User: The target is a helix-turn-helix conjugative transposon-like domain-containing protein from Bacillota.

Target sequence: MNEIIDLIHLAQRGDKQAEAELVKRYEPLINKYSRQNGILNEDCKQQLTIEFILAIRRFDLDRYVKAK

Starting antibody Fv, numbered sequentially along each chain: VH: QVQLQESGPGLVKPSETLSLTCTVSGGSSSRSRYNSGWIRQPPGKGLEWIGSIHSLGITNYNPSLKSRVTISVDTSKNQFSLKMNSMTAADTAVYYCARGDGSLLQLLGIDPRNYFQYWGQGTLVTVSS VL: QSALTQPPSVSGAPGQRVAISCTGSSADVGYSNIVHWYQQLPRTAPKLLIYGNDDRASGVPDRFSGSQSGTSASLVITGLQPEDEADYFCQSSDSDTGALVFGTGTKVTVL

Here is the predicted structure of the unmutated complex.
């Protein structure tokens, strides 16, 4: 099941619960790359979270489906 | 327009660490959404992806090499680098740096359109006692 | 590690059509169905040729085309030219991890 793709589809259509679920699922990765000197940097975390959401919104779902 | 150039030593002793740098020139630094990578090719053989780094510092590595590879980025110098520990004769290869215009979703495997549009000339690294 | 299998070599006379296959070793190797292609002329770096299965990179002649069906992708060169003599590599990614994998490579010889 490609559950991540289904969530991206919903998020692109404005489903805020789907967007929040995607962020929650990738939060461990976002936290990993937001640490400075072993301590979580909240500004960095916010920046990475925004870039993740923007990447979701820009994902070309039509090209992904067509290529399958 | 975008040009990549590898730099570093051409000869490395067995068990030592390879350190290579890729300097990127041309293109717009205002785009912060690109994926940069290292690929190697043993003489007369095929291509092997070593790893990639997104412009925001997130990395992905070839699982077979991950334990001895570190890739990093220095945006102030328009550079990214490769360190590979514990070199052996099997690591003798031409090492390429490369870059694609991409997003976090490509690096994470969600978006499979992860490819390299720009390549350096390659640098031969020989591992010899 | 996952492998994308290509024939080691193909050949054709000038003007002919050649095709290069790129096949996953099985459906359980975890690579995506999206394949990209690179041309490597002798003693040079690879150059992007086709991306996203069938989109030509800038400056690539339309005699190069790509397609995908099932677990296999194909690069087709029509109107084969002497300058097309090169190594060709497919590339995909692992759908779970995003790790990139290159095909085994195909040498195209122009007779």
């Amino acid at each position: 099941m490609n559950e991540i793709i289904d969530l991206i589809h919903l998020a692109q259509r404005g489903d805020k619960q789907a967007e929040a679920e995607l962020v929650k699922r990738y939060e461990p990765l976002i936290n990993k790359y937001s640490r400075q000197n072993g301590i979580l940097n909240e500004d960095c975390k916010q920046q990475l979270t925004i870039e993740f959401i923007l990447a979701i919104r820009r994902f070309d779902l039509d090209r992904y489906v067509k290529a399958k | 327009q975008v040009q990549l150039q590898e730099s570093g030593p051409g000869l490395v002793k067995p068990s030592e660490t390879l350190s290579l740098t890729c300097t990127v020139s041309g293109g717009s630094s205002s785009r912060s959404r690109y994926n940069s990578g290292w690929i190697r090719q043993p003489p007369g053989k095929g291509l092997e992806w070593i790893g990639s780094i997104h412009s925001l510092g997130i990395t992905n590595y070839n699982p077979s090499l991950k334990s001895r590879v570190t890739i990093s980025v220095d945006t102030s110098k328009n550079q990214f680098s490769l360190k590979m520990n514990s070199m052996t004769a099997a690591d003798t290869a031409v090492y390429y740096c490369a870059r694609g215009d991409g997003s976090l979703l490509q690096l994470l495997g969600i978006d499979p359109r992860n490819y390299f549009q720009y390549w350096g000339q390659g640098t031969l690294v020989t591992v010899s006692s | 590690q996952s492998a994308l299998t290509q024939p080691p070599s193909v050949s054709g006379a000038p003007g002919q059509r050649v095709a290069i296959s790129c096949t996953g070793s099985s459906a359980d190797v975890g690579y995506s169905n999206i394949v990209h292609w690179y041309q490597q002329l002798p003693r040079t770096a690879p150059k992007l040729l086709i991306y996203g299965n069938d989109d030509r990179a800038s400056g690539v002649p339309d005699r190069f085309s790509g397609s995908q069906s099932g677990t296999s992708a194909s690069l087709v060169i029509t109107g084969l030219q002497p300058e097309d003599e090169a190594d060709y590599f497919c590339q995909s990614s692992d759908s779970d991890t995003g790790a990139l994998v290159f095909g085994t490579g195909t040498k195209v010889t122009v007779l």

Advisor: All structures and effects described here are computed predictions, with no experimental measurements behind them.

User: The first step is H:T59R, with H: and L: marking the antibody's heavy and light chains and bare residues belonging to the target. This CDR-H2 threonine hydrogen-bonds to Y33, including through its backbone. True or false: the variant is predicted to bind less well than the start.

Advisor: False; predicted binding improves, making this the current lead. The arginine has no stable target contact, but the pose shifts. H:L107 gains Y33, H:L108 gains F52 and H:R113 gains Y64, while H:L56 leaves E51 and H:I110 leaves I4. H:R33 also moves away from the like-charged R58. The benefit probably comes from this rearrangement.

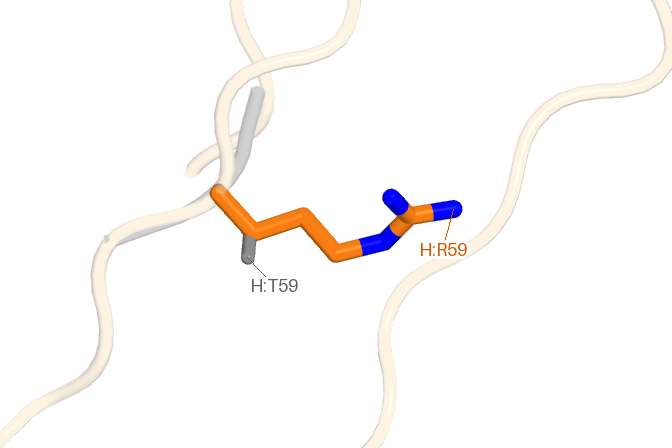
H:T59R, with no target residue near enough to draw; close-ups show old side chains in gray, new ones in orange and target residues in blue. Throughout, dashed lines are the polar contacts of just the one model drawn; some don't hold up in repeat predictions, and the text doesn't count them.

User: H:D111 in CDR-H3 rests against F59. Would H:D111P strengthen the modelled grip?

Advisor: No, it weakens it greatly, and no reliable pose emerges. Proline restricts the backbone, and placing one beside H:P112 may distort the loop.

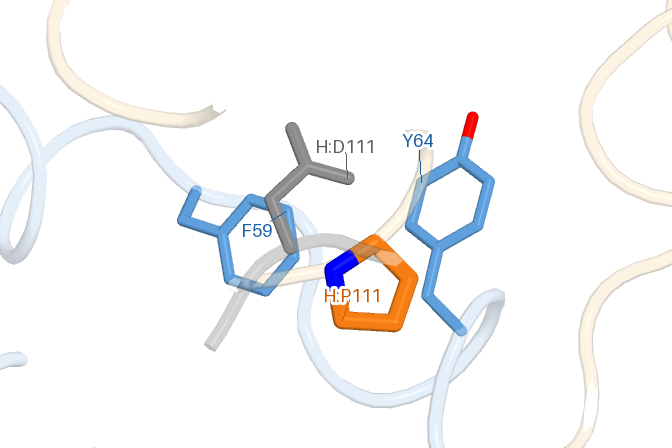
H:D111P with target F59 and Y64.

User: H:L104, also in CDR-H3, lies against E51 and F52. Claim: H:L104Y and the current lead are predicted to bind about equally. True or false?

Advisor: False; the variant is predicted to be far worse, and its placement is uncertain. A longer, rigid ring with a polar tip may not fit where leucine does.

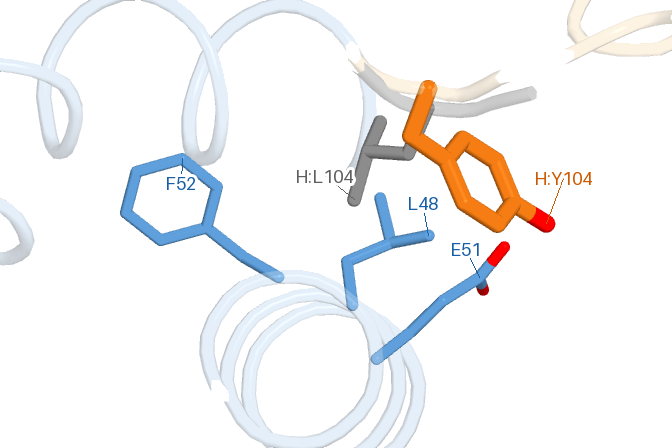
H:L104Y with target L48, E51 and F52.

User: H:I58 in CDR-H2 touches Y33. Is H:I58Y expected to bind worse?

Advisor: Yes, much worse, with no dependable pose. Two tyrosines can stack, but this spot may need isoleucine's compact shape.

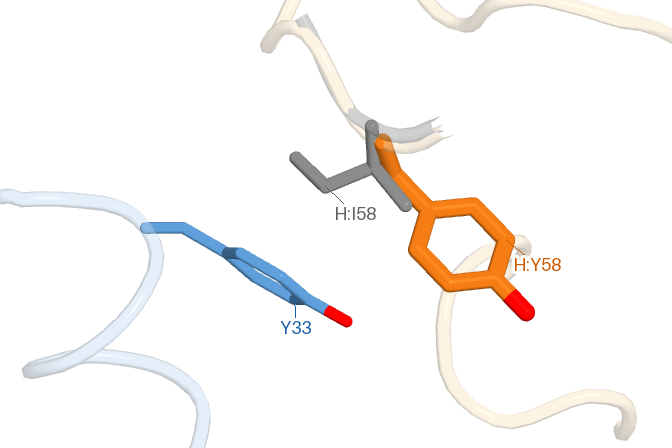
H:I58Y with target Y33.

User: H:R33 in CDR-H1 forms a salt bridge with E51. True or false: with H:R33T, predicted binding falls below the current lead's.

Advisor: True, far below, and the complex cannot be modelled with confidence. Threonine is short and neutral, so losing the charge pair is the likely cause.

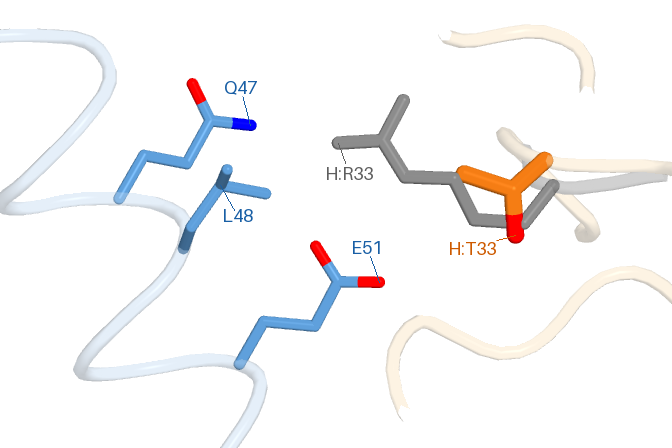
H:R33T with target Q47, L48 and E51.

User: H:I110 in CDR-H3 sits against Y26. Would H:I110V tighten the predicted hold?

Advisor: No, it loosens it sharply and leaves the pose in doubt. Valine is just one carbon smaller, which suggests that this hydrophobic patch needs close filling.

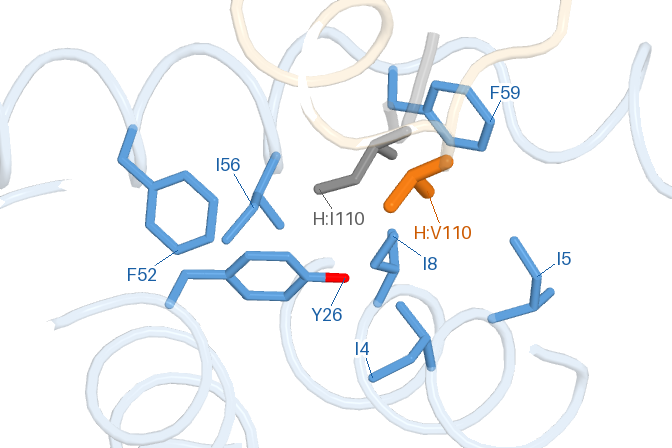
H:I110V with target I4, I5, I8, Y26, F52, I56 and F59.

User: L:Y31 in CDR-L1 has no lasting target contact. Claim: L:Y31Q leaves predicted binding about the same. True or false?

Advisor: False; it is predicted to bind far worse, without a trustworthy pose. Target contacts don't explain this, though the ring might support the antibody's own loops.

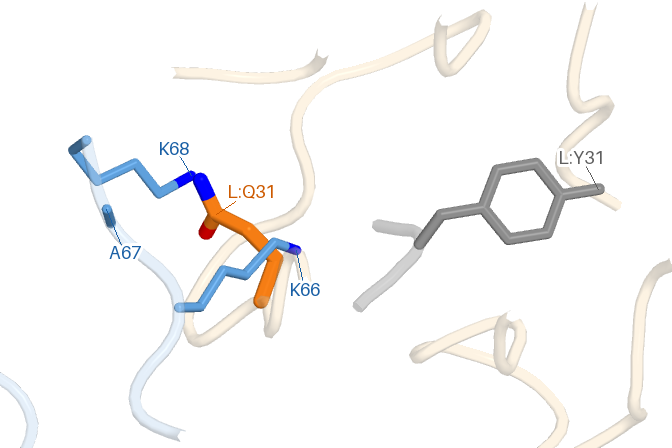
L:Y31Q with target K66, A67 and K68.

User: Nearby L:V29 also makes no regular contact with the target. Is L:V29D going to bind worse in the predictions?

Advisor: No, better, so it joins H:T59R in the current lead. The aspartate forms no persistent contact either, leaving the gain unexplained by direct interactions.

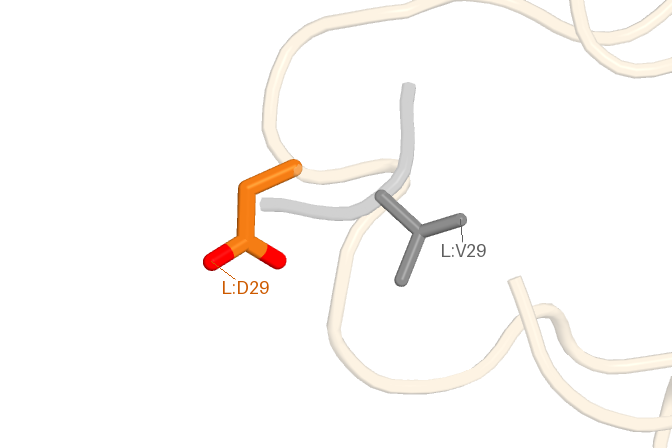
L:V29D, with no target residue near enough to draw.

User: In this lead, L:Y31 just grazes K68. True or false: with L:Y31P, the antibody is no longer expected to bind as well.

Advisor: True, it is expected to bind less well. Proline makes no consistent target contact. Since glutamine also fares poorly, the tyrosine may help shape CDR-L1.

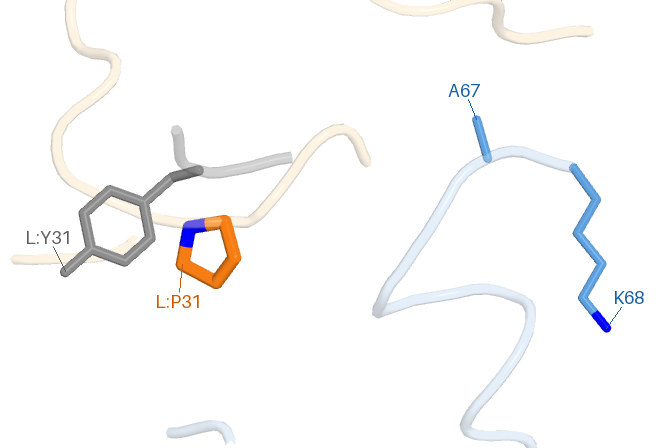
L:Y31P with target A67 and K68.

User: H:I58 still touches Y33. Would H:I58P strengthen computed binding?

Advisor: No, it weakens it severely, and no convincing pose is found. Proline probably cannot reproduce isoleucine's packing, and it may also bend CDR-H2.

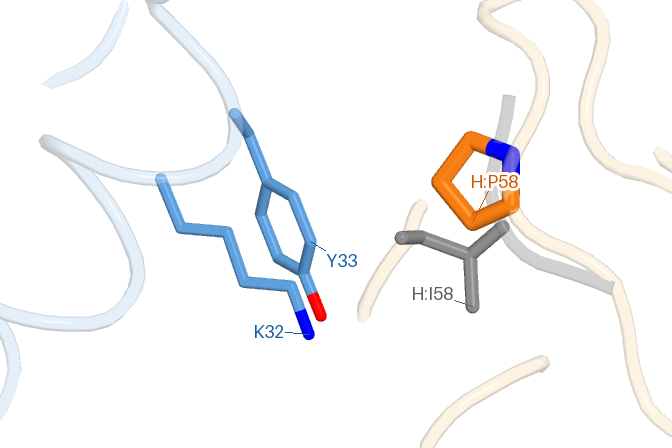
H:I58P with target K32 and Y33.

User: H:I58L puts an isomer at that same Y33 contact. Claim: it and the current lead have about equal predicted affinity. True or false?

Advisor: False; the variant's is far lower. Leucine still meets Y33, but the pose moves. H:L56 gains L48 and E51, and H:I110 trades F59 for I4, while H:L107 loses Y33 and H:R113 loses Y64. Taken with tyrosine and proline, this suggests that isoleucine's exact shape matters beyond its hydrophobicity.

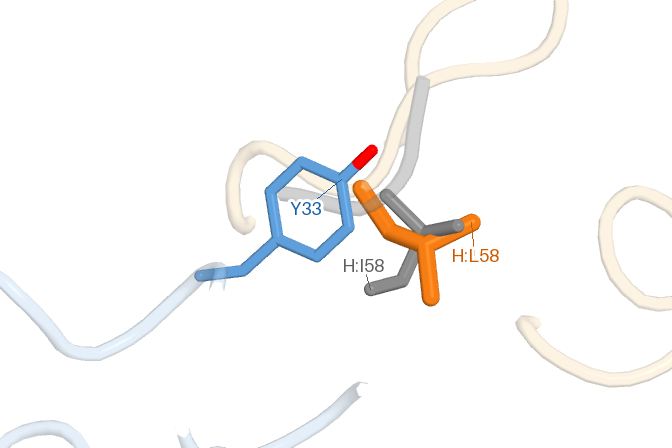
H:I58L with target Y33.

User: H:P112 in CDR-H3 leans on Y64. Is H:P112R predicted to bind worse?

Advisor: Yes, far worse. Arginine only brushes Y64, and the antibody resettles. H:I110 gains F52 and a backbone hydrogen bond to Y64 but loses F59, and H:L108 replaces H:L107 at Y33. Proline probably both steadies the loop and offers a compact surface to the aromatic ring.

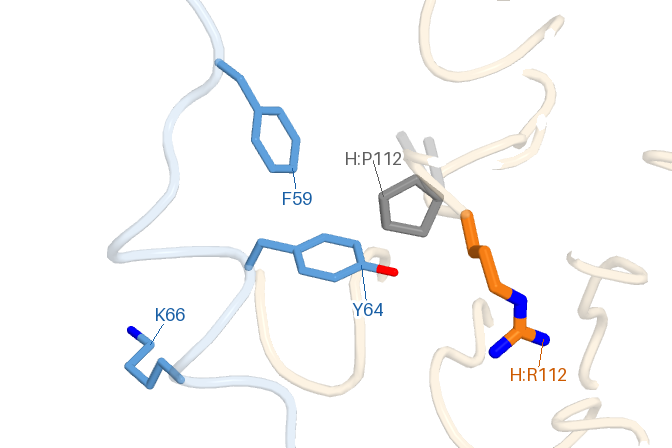
H:P112R with target F59, Y64 and K66.

User: H:L108 in CDR-H3 nestles among Y26, L29 and F52. True or false: H:L108D lowers predicted affinity.

Advisor: True, drastically, and the pose becomes unreliable. Burying a negative charge among these largely nonpolar side chains is likely to be costly.

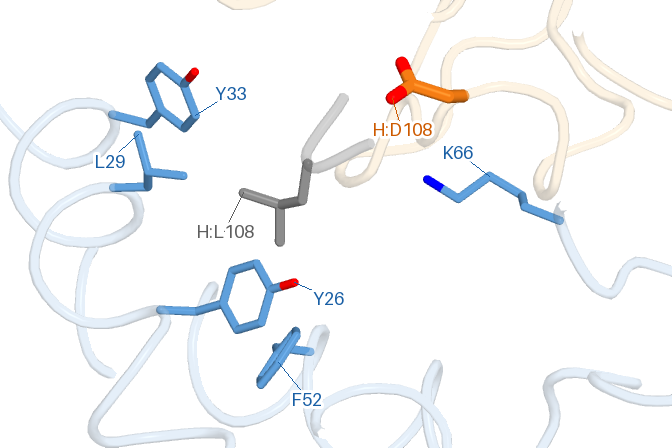
H:L108D with target Y26, L29, Y33, F52 and K66.

User: L:G52 in CDR-L2 lightly touches R63 and Y64. Would L:G52W improve the modelled grip?

Advisor: No, it weakens it heavily, with no clear binding arrangement. Glycine has no side chain, and tryptophan probably crowds the space these target residues need.

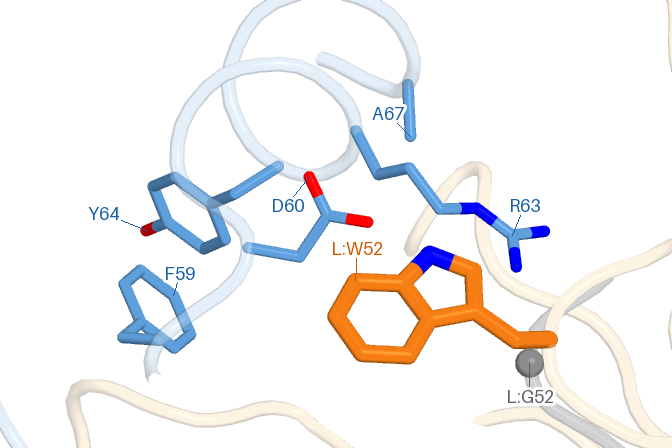
L:G52W with target F59, D60, R63, Y64 and A67.

User: H:L107 in CDR-H3 presses against Y33. Claim: H:L107F is expected to bind about as well as the current lead. True or false?

Advisor: False; it is expected to bind far worse. Phenylalanine keeps Y33, but the pose changes. H:L108 swaps Y26 for Y33, H:I110 loses F59 and L:I34 loses Y64, while H:L56 gains E51 and H:I58 gains L48. The larger ring seems to push neighboring residues out of their preferred places.

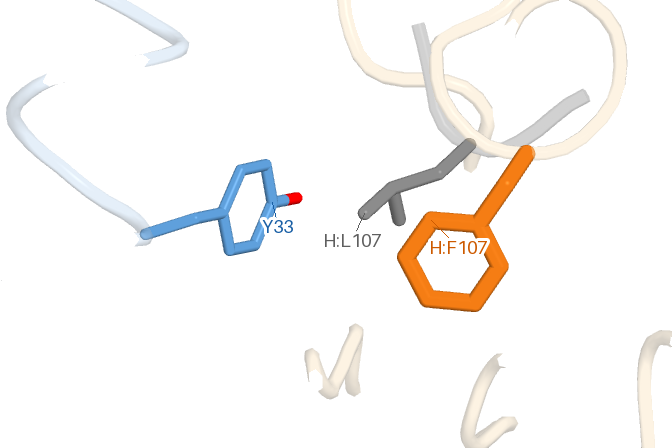
H:L107F with target Y33.

User: L:S32 in CDR-L1 has no sustained target contact. Is L:S32K going to bind worse in the predictions?

Advisor: No, far better, and it becomes the current lead. The lysine hydrogen-bonds to the backbone of R63, forms a backbone-to-backbone hydrogen bond with Y64, and lies along Y64, V65 and K66. As the pose adjusts, L:G30 makes a backbone-to-backbone hydrogen bond with K66, and L:Y31 settles against Y64 and V65. Lysine's long side chain probably helps fasten CDR-L1 along the target's C-terminal tail.

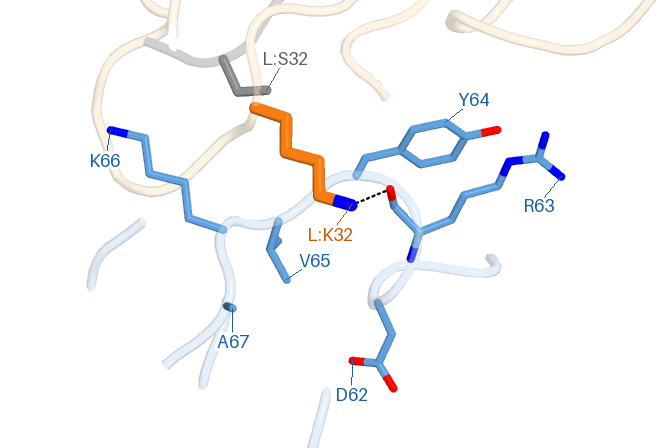
L:S32K with target D62, R63, Y64, V65, K66 and A67.

User: Which design is best overall?

Advisor: The one combining H:T59R+L:V29D+L:S32K. It is predicted to bind far better than the start, and its interface is modelled with confidence.

Its sequence: VH: QVQLQESGPGLVKPSETLSLTCTVSGGSSSRSRYNSGWIRQPPGKGLEWIGSIHSLGIRNYNPSLKSRVTISVDTSKNQFSLKMNSMTAADTAVYYCARGDGSLLQLLGIDPRNYFQYWGQGTLVTVSS VL: QSALTQPPSVSGAPGQRVAISCTGSSADDGYKNIVHWYQQLPRTAPKLLIYGNDDRASGVPDRFSGSQSGTSASLVITGLQPEDEADYFCQSSDSDTGALVFGTGTKVTVL

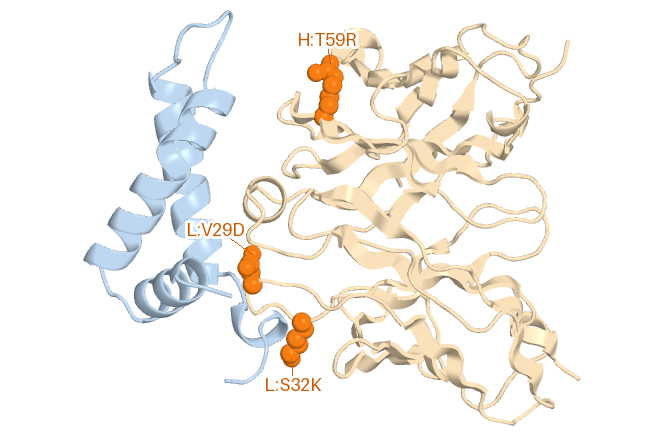
The whole final complex, with the target in pale blue, the antibody in pale orange and side chains that differ from the start as orange spheres.

User: What does this target want from a binder?

Advisor: The predictions favor a closely fitted, mostly aliphatic CDR-H3 against the target's helices. H:L104 covers E51 and F52, H:L108 meets Y26, L29 and F52, and H:I110 meets Y26, F52 and F59. H:L105 spans F52, A55, I56 and F59, though no step varies it. Y33 prefers H:I58 and H:L107 to the alternatives tried, while H:D111 and H:P112 hold the loop against F59 and Y64.

Around that core, the predictions favor complementary charge and backbone pairing. H:R33 pairs with E51, and L:D54 and L:D55, both unvaried, pair with R63. H:R113 hydrogen-bonds to Y64, and L:G30, L:Y31 and L:K32 together engage the stretch from R63 to K66. H:R59 and L:D29 are favored too, probably indirectly, although L:D29 touches M1 in the final design.

They argue against aromatic rings at H:58, H:104 and H:107, a negative charge at H:108, tryptophan at L:52, and removing the positive charge at H:33 or the proline at H:112. New prolines fare poorly at all three positions tried, and even H:I58L and H:I110V carry large predicted costs. All the predicted gains come from changes outside CDR-H3 that leave its hydrophobic side chains intact.